# Tuning a nanobody against a Methylocystis universal stress protein

Target, a universal stress protein from Methylocystis: MLGKILLPVDLTQPEMTKLAIDQAKELASAFNCDFRLVNVQSLIPISFFDYVPQDFDSRIRQGLEEEIAAIAQEIGCGPDRISTKVLFGPVYHKLLEEAETWGADLILLCSHKPGMDRFLIGSTADAIVQHAKCSVWVVRAAR

Starting nanobody (both chains are numbered sequentially): DVQLVESGGGLVQPGGSLRLSCAASESISSFKFMAWYRQGPGEQRELVAVIFDDGDAYYADSVKGRFTISRDNAKNMVYLLMSNLRPEDTAVYYCNRYNRGPWGQGTQVTVSS

Predicted complex (target, then binder):
């Protein structure tokens, strides 16, 4: 542990986001590490637009980047230790690609509460653990 | 987290109109965008409309020209005015920040003759 920690953030899961931020706070206070918060969005459904206006994509990306940046501030370490990125595409593929491109030493994944862990995050976490070229830490919610 | 409560749904005939409301538990003035989604029977939830903090709005092609999204930051409200309703608009409608949780109960809109 660890120069570079990739921190996936799922905006649809606020409890998971809080767990991830709390864990990142502890790591930031204990270690000299850098974080990259990554949110992966599904491609805009074809049922919404037959042809996506160019400014719609950029405005959505910019707005999401601002929201992720606000979440990143909650970690409370210096701005030179945190970066953020919004990606569009298949979740585990984009996370693995970003981990390699950025040179992550660790991917920090958070698991759902025990009653739901095996259904909502499990398939993505399984794919990350199986295919990551760096260490993966799965953090579970306290009972 | 912001709680969002949808209301204003109901049963309406084809060609009719409804106004959906979304009440937020805290200020929405800082939200970059708000959205309406819908989920028909056996369907996945789909995006219907997005409104940005400057008032610009974007719509799914299937509802463009018939639906109007708006926001009232002073009242912490987001609205969806639906006109010229069709049976295929039948769904549970949800309001949310774009791709955020948690989801509310939604409000049922049923368009039938």
């Amino acid at each position: 542990m660890l120069g570079k920690i990739l921190l996936p953030v799922d905006l649809t899961q606020p409890e998971m986001t809080k767990l991830a931020i709390d864990q990142a706070k502890e790591l930031a206070s204990a270690f000299n590490c850098d974080f990259r918060l990554v949110n992966v969005q599904s491609l805009i459904p074809i049922s919404f637009f037959d042809y996506v206006p160019q400014d719609f994509d950029s405005r959505i990306r910019q707005g999401l980047e601002e929201e992720i940046a606000a979440i990143a501030q909650e970690i409370g370490c210096g701005p030179d230790r945190i970066s953020t990125k919004v990606l569009f595409g298949p979740v585990y593929h984009k996370l693995l690609e970003e981990a390699e491109t950025w040179g992550a030493d660790l991917i920090l994944l958070c698991s759902h509460k025990p009653g739901m862990d095996r259904f909502l995050i499990g398939s993505t976490a399984d794919a990350i653990v199986q295919h990551a070229k760096c260490s993966v830490w799965v953090v579970r919610a306290a009972r | 987290d912001v709680q969002l409560v949808e209301s204003g749904g109901g049963l309406v005939q084809p060609g009719g109109s409804l106004r959906l409301s979304c009440a937020a538990s805290e200020s929405i003035s800082s939200f970059k965008f708000m959205a309406w989604y819908r989920q028909g029977p056996g369907e996945q939830r789909e995006l219907v409309a997005v409104i940005f903090d400057d008032g610009d709005a974007y719509y799914a092609d299937s509802v463009k020209g018939r639906f109007t999204i708006s926001r009232d930051n002073a009242k912490n409200m987001v609205y969806l005015l639906m006109s010229n309703l069709r049976p295929e608009d039948t769904a549970v409608y949800y309001c949310n920040r774009y791709n955020r949780g948690p989801w509310g109960q939604g409000t049922q809109v049923t368009v039938s003759s």

Every structure and binding change here is a computer prediction, not an experimental observation.

## Round 1

Q: The template, meaning the best design so far, is initially the starting nanobody. Its Y58 (CDR2) rests on target F49 and F56 and hydrogen-bonds to D55. In CDR3, R100 touches target L11 and pairs with E67, while P102 has no steady partner. Will the target be bound less tightly after Y58T+R100D+P102L?

A: Yes, far less tightly by prediction, and no reliable complex emerges. Losing a ring and facing target E67 with a like charge are both plausible causes.

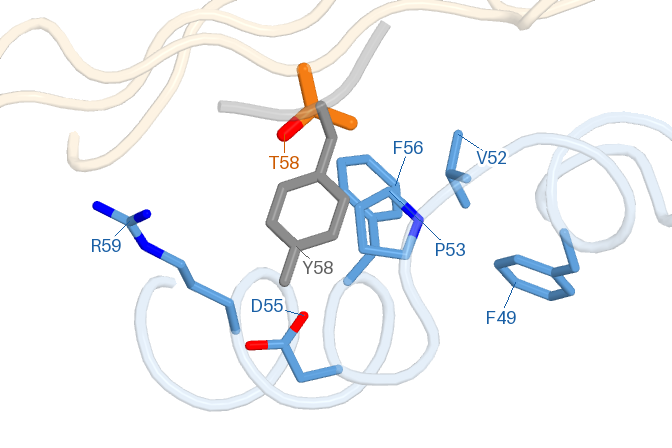
Y58T near target F49, D55 and F56, with old side chains gray, new ones orange and target residues blue in all close-ups. Only one of the repeated predictions is pictured each time, with dashes for its possible hydrogen bonds; only those that persist from model to model count as bonds in the text.

## Round 2

Q: Binder F52 (CDR2) lies against target F56, R59 and I60. Is the F52N variant worth pursuing for binding?

A: No, it is predicted to bind far worse, with no dependable placement. A small polar amide probably cannot cover this largely hydrophobic helix surface.

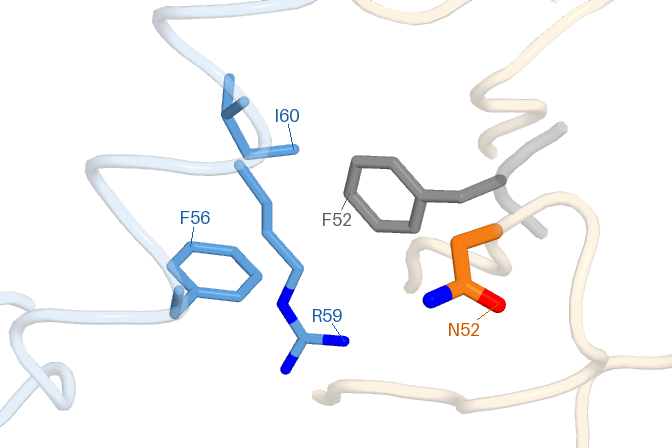
F52N beside target F56, R59 and I60.

## Round 3

Q: Binder F33 (CDR1) covers target I60, G63 and L64, F52 covers the adjoining patch, and G101 (CDR3) grazes target L11 and T12. How would F33V+F52T+G101A change engagement with the target?

A: It greatly weakens modelled engagement, leaving the pose uncertain. Shrinking both rings likely strips away hydrophobic contact, though no single swap can be blamed.

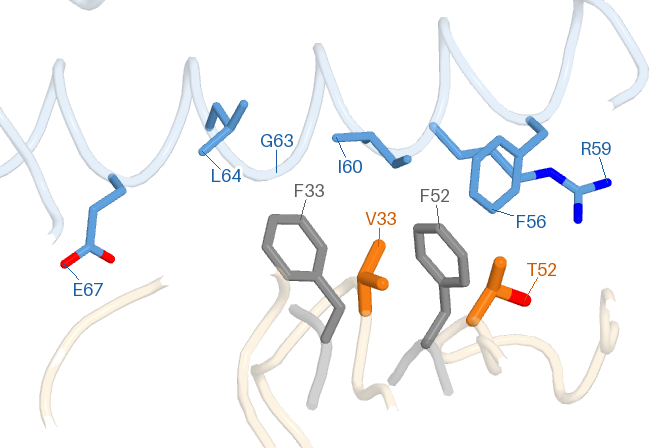
F33V and F52T near target F56, I60 and L64.

## Round 4

Q: Binder D56 (CDR2) forms a salt bridge with target R59, N99 (CDR3) hydrogen-bonds to target Q41, and P102 has no regular contact. Is D56Y+N99T+P102Q a stronger or weaker binder than the template?

A: Far weaker, in the prediction, and without a credible pose. Removing a charge partner and shortening a polar side chain could each contribute.

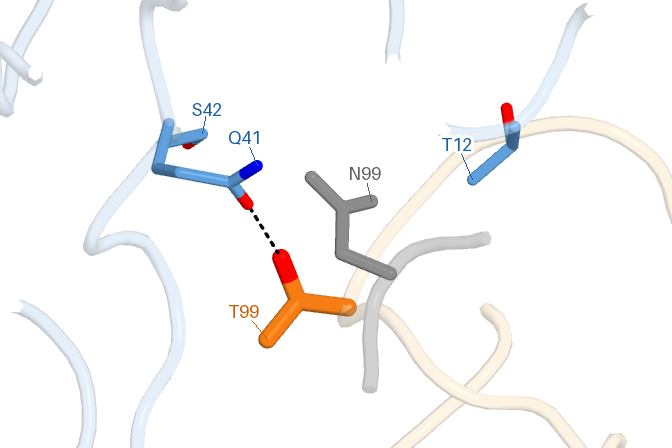
N99T near target T12, Q41 and S42.

## Round 5

Q: In the binder's CDR2, V50 touches target F56, F52 lies on F56, R59 and I60, and Y58 meets F49, D55 and F56. Is binding preserved in V50I+F52L+Y58E?

A: Preserved and improved, the model predicts, so this becomes the template. The nanobody shifts. I50 reaches target I44, F48, F56 and I60, L52 keeps F56 and R59, and E58 lies along F48, V52, P53 and F56.

In the framework, binder Y37 gains target L43 and binder L47 gains I44 and P45. Binder A60 loses target F48, and binder D61 loses its hydrogen bonds to the F48 and D50 backbone. Fuller hydrophobic packing may outweigh those losses, but the swaps share the credit.

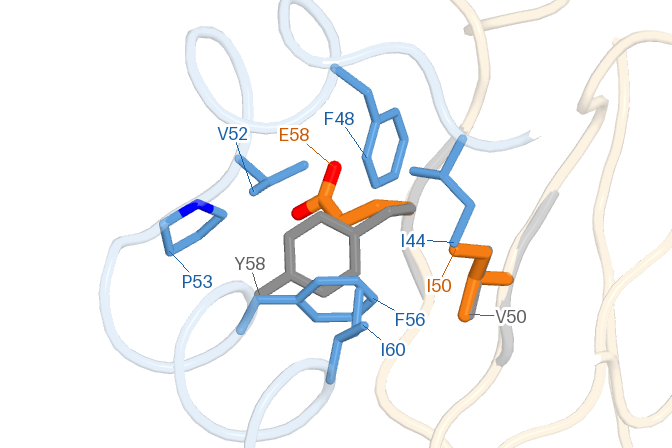
Y58E and V50I near target I44, F48, P53 and F56, with the old binder overlaid on the new pose.

## Round 6

Q: Binder E58 now lies along target F48, V52, P53 and F56. Will the target be bound less tightly after E58Y?

A: Yes, less tightly in the model. Tyrosine touches target P53 and F56 and regains its hydrogen bond to D55, but the pose moves. Binder Y37 and L47 lose their newly gained contacts, and binder D61 sits near the like-charged target D50. Glutamate seems to help by allowing a better overall seating.

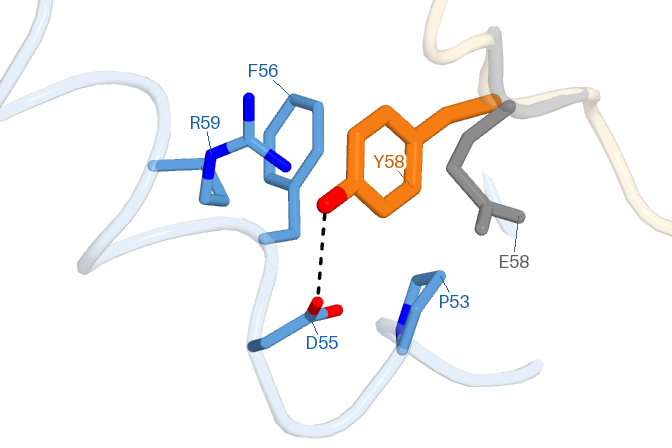
E58Y near target P53, D55 and F56, with the old binder overlaid on the new pose.

## Round 7

Q: Binder F33 sits on target I60 and L64. In CDR2, D53 pairs with target R59 and Y59 brushes target F48. Is F33Y+D53W+Y59D worth pursuing for binding?

A: No, its computed binding is far worse, and no trustworthy pose appears. The added hydroxyl may suit the hydrophobic patch poorly, and tryptophan replaces a salt bridge with bulk.

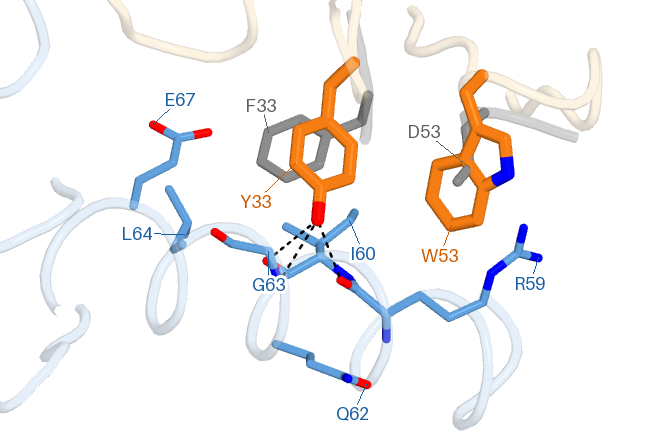
F33Y and D53W near target R59, I60 and L64.

## Round 8

Q: Binder K32 (CDR1) touches target G63 and pairs with E66. Binder L52 rests on target F56 and R59, and binder D56 on F56. How would K32H+L52M+D56E change engagement?

A: It weakens predicted engagement. H32 keeps target G63 but offers E66 a hydrogen bond in place of a salt bridge. M52 keeps leucine's partners, and E56 pairs with target R59 but also approaches the acidic D55. Binder I50 loses target I60. Poorer charge matching and looser packing may both matter.

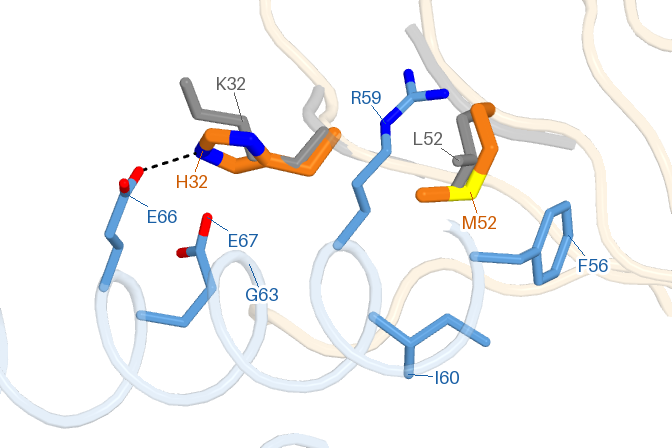
L52M and K32H near target F56, R59 and E66.

## Round 9

Q: Binder F33 contacts target I60 and L64, binder I50 nestles among target I44, F48, F56 and I60, and binder D56 touches F56. Is F33L+I50H+D56N stronger or weaker than the template?

A: It is expected to be far weaker, and cannot be placed with confidence. A polar histidine in that hydrophobic cluster is a likely culprit, though it is not tested alone.

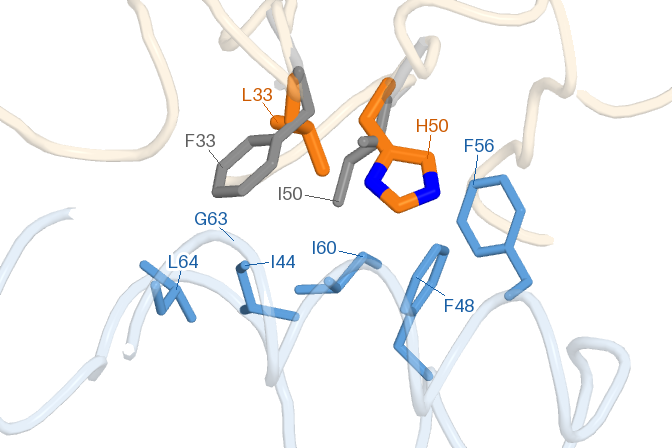
I50H and F33L near target I44, F48, I60 and L64, with the variant overlaid on the earlier pose.

## Round 10

Q: Binder K32 and D54 (CDR2) form salt bridges with target E66 and R59 respectively, while binder Y59 skims target F48. Is binding preserved in K32R+D54E+Y59T?

A: No, predicted binding is greatly reduced, with no convincing pose. The charges are unchanged, so side-chain length or the missing tyrosine may matter, but the contacts do not explain a loss this large.

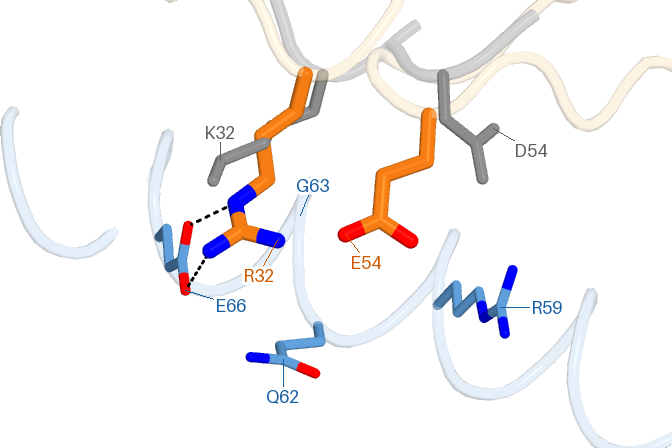
K32R and D54E near target R59 and E66.

## Round 11

Q: Binder Y98 (CDR3) leans on target L64. Will the target be bound less tightly after Y98H?

A: No, it is predicted to be bound more tightly, and H98 joins the template. Histidine sits against target G63 and E67 and hydrogen-bonds to E67. Binder K32 adds packing with target Q62 and E66, while binder L47 loses target I44. A compact hydrogen-bond donor apparently suits this acidic stretch of helix.

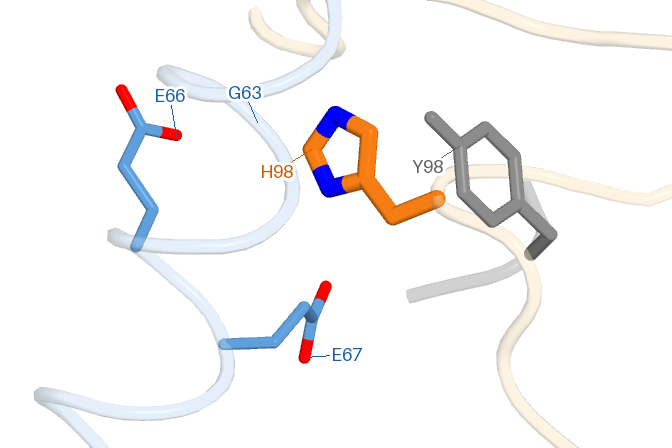
Y98H near target G63, E66 and E67, with the old binder overlaid on the new pose.

## Round 12

Q: Binder P102 makes only glancing contact with target P14. Is P102V worth pursuing for binding?

A: No, it binds worse in the model. Valine does settle against target P14, and binder W103 gains target T12, but binder N99 loses target L43. Proline may hold CDR3 in a shape worth more than the added contacts.

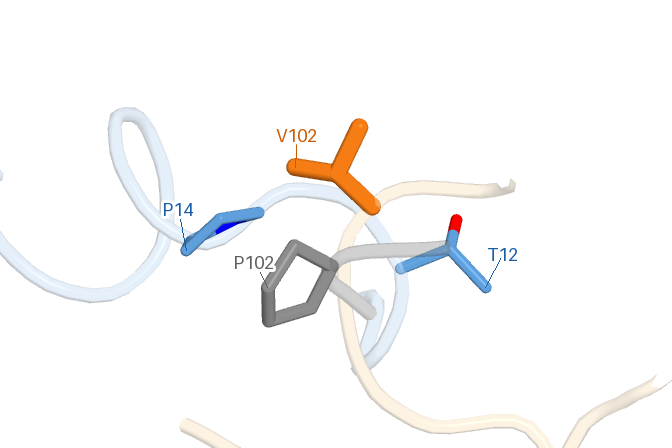
P102V beside target T12 and P14.

## Round 13

Q: Binder K32 runs along target Q62, G63 and E66, forming a salt bridge with E66. How would K32G change engagement?

A: It sharply weakens computed engagement, and the pose becomes unreliable. Glycine removes both the charge and the packing, and may also loosen CDR1.

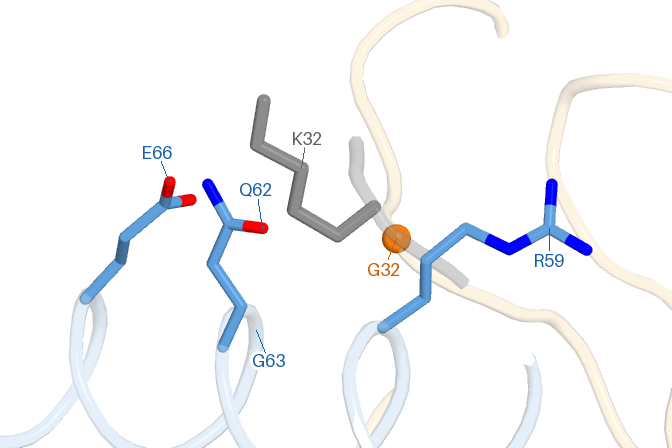
K32G near target Q62, G63 and E66.

## Round 14

Q: Binder L52 touches target F56 and R59, and E58 spans target F48, V52, P53 and F56. Binder G101 makes a backbone-to-backbone hydrogen bond with target L11. Is L52F+E58Y+G101A stronger or weaker than the template?

A: Far weaker by prediction, with no settled pose. The starting design accommodates both rings, so they may fit poorly beside I50, or alanine may disturb the CDR3 backbone.

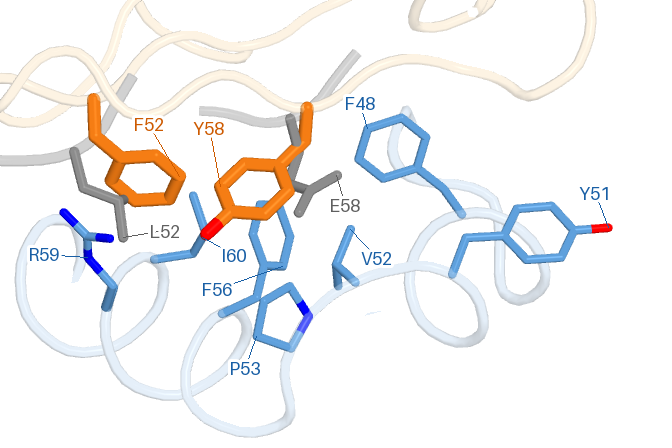
E58Y and L52F near target F48, P53, F56 and R59.

## Round 15

Q: Binder I50 fills the space among target I44, F48, F56 and I60, while binder D53 and D54 both pair with target R59. Is binding preserved in I50L+D53S+D54T?

A: No, modelled binding falls steeply and no dependable complex forms. Neutralizing both aspartates probably costs attraction to target R59, and the effect of leucine's different branching cannot be separated from that.

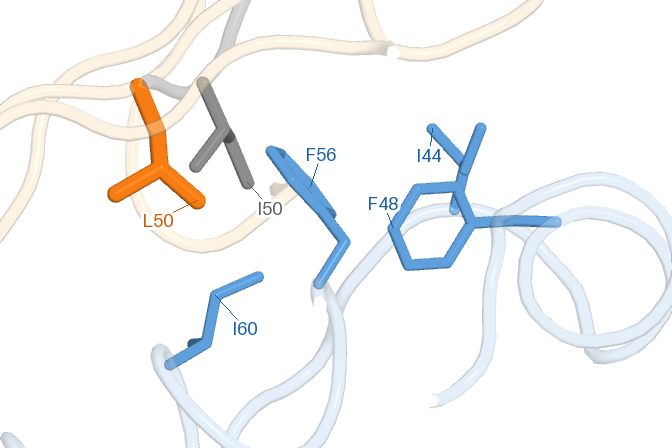
I50L among target I44, F48, F56 and I60.

## Round 16

Q: Binder N99 hydrogen-bonds to target Q41 and rests against L43. Will the target be bound less tightly after N99R?

A: Yes, the prediction is far less tightly, with the placement in doubt. A long, charged arginine probably fits badly where a short amide meets target Q41 amid hydrophobic neighbours.

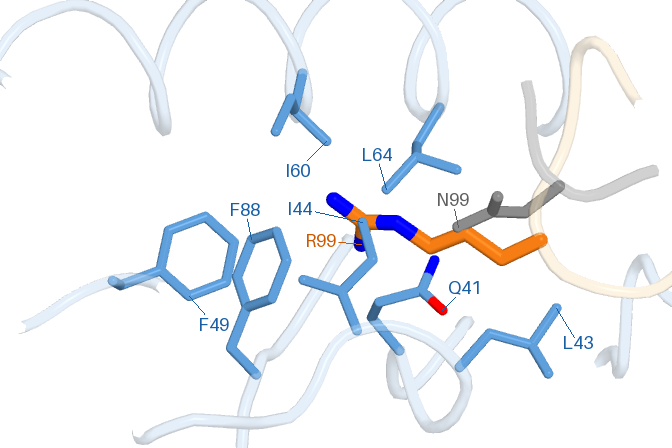
N99R near target Q41, L43 and L64, with the variant overlaid on the earlier pose.

## Round 17

Q: The backbone of binder G101 hydrogen-bonds to that of target L11. Is G101N worth pursuing for binding?

A: No, it is expected to bind worse. Asparagine loses that bond and only grazes target L11 and T12. Binder P102 gains target P14, but binder K32 and N99 lose target Q62 and L43 respectively. Having no side chain may be what lets glycine approach so closely.

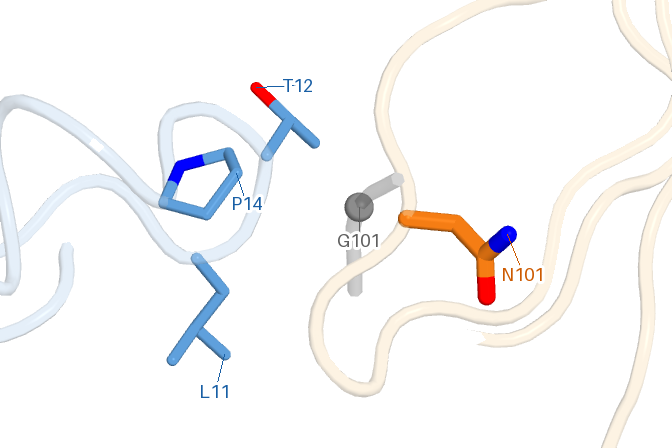
G101N near target L11, T12 and P14.

## Round 18

Q: Binder F33 covers target I60, G63 and L64, binder L52 touches target F56 and R59, and binder R100 pairs with target E67. How would F33L+L52I+R100K change engagement?

A: It weakens predicted engagement drastically, leaving no credible pose. Hydrophobicity and charge are retained, which suggests that shape matters, though the responsible swap is unknown.

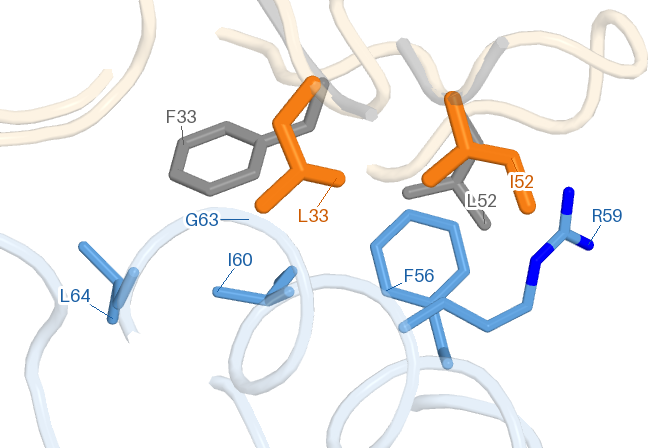
F33L and L52I near target F56, R59, I60 and L64, with the variant overlaid on the earlier pose.

## The final design and what the target wants

The best design carries V50I+F52L+Y58E+Y98H, from rounds 5 and 11. It is predicted to bind far better than the starting nanobody, and its interface is modelled with confidence.

Final sequence: DVQLVESGGGLVQPGGSLRLSCAASESISSFKFMAWYRQGPGEQRELVAIILDDGDAEYADSVKGRFTISRDNAKNMVYLLMSNLRPEDTAVYYCNRHNRGPWGQGTQVTVSS

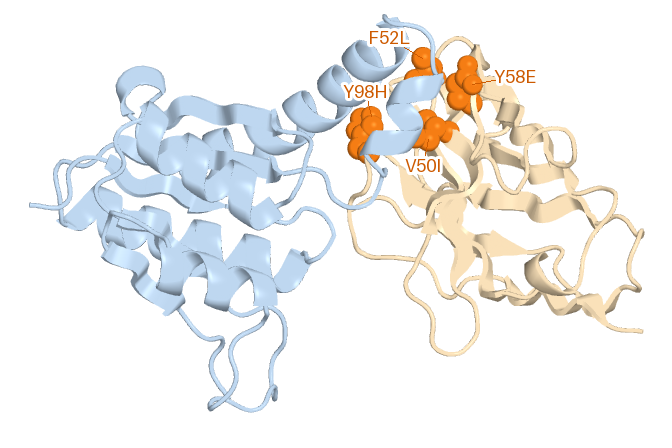
The final complex, with the target pale blue, the binder pale orange and side chains that differ from the start as orange spheres.

The predictions favor a hydrophobic centre. Binder I50 fits among target I44, F48, F56 and I60, with L52 on F56 and R59 and F33 on I60, G63 and L64. Framework Y37, L47 and W103 extend the cover to target L43, P45 and F48. At binder position 58, glutamate is favored over tyrosine, apparently for the pose it allows.

Around that centre, the predictions favor matched charges: binder D53, D54 and D56 at target R59, binder K32 at E66, and binder R100, joined by the hydrogen-bonding H98, at E67. In the rest of CDR3 they favor a short amide at 99 for target Q41, glycine at 101 against the target L11 backbone, and proline at 102.

Single swaps argue against a small polar residue at binder position 52, glycine at 32, arginine at 99, asparagine at 101 and valine at 102. The case for keeping F33, I50, the aspartates and R100 is less direct, since they are only replaced in combinations. Even sets of conservative swaps can cost much predicted binding, so the model appears to reward side-chain shape as well as chemical class.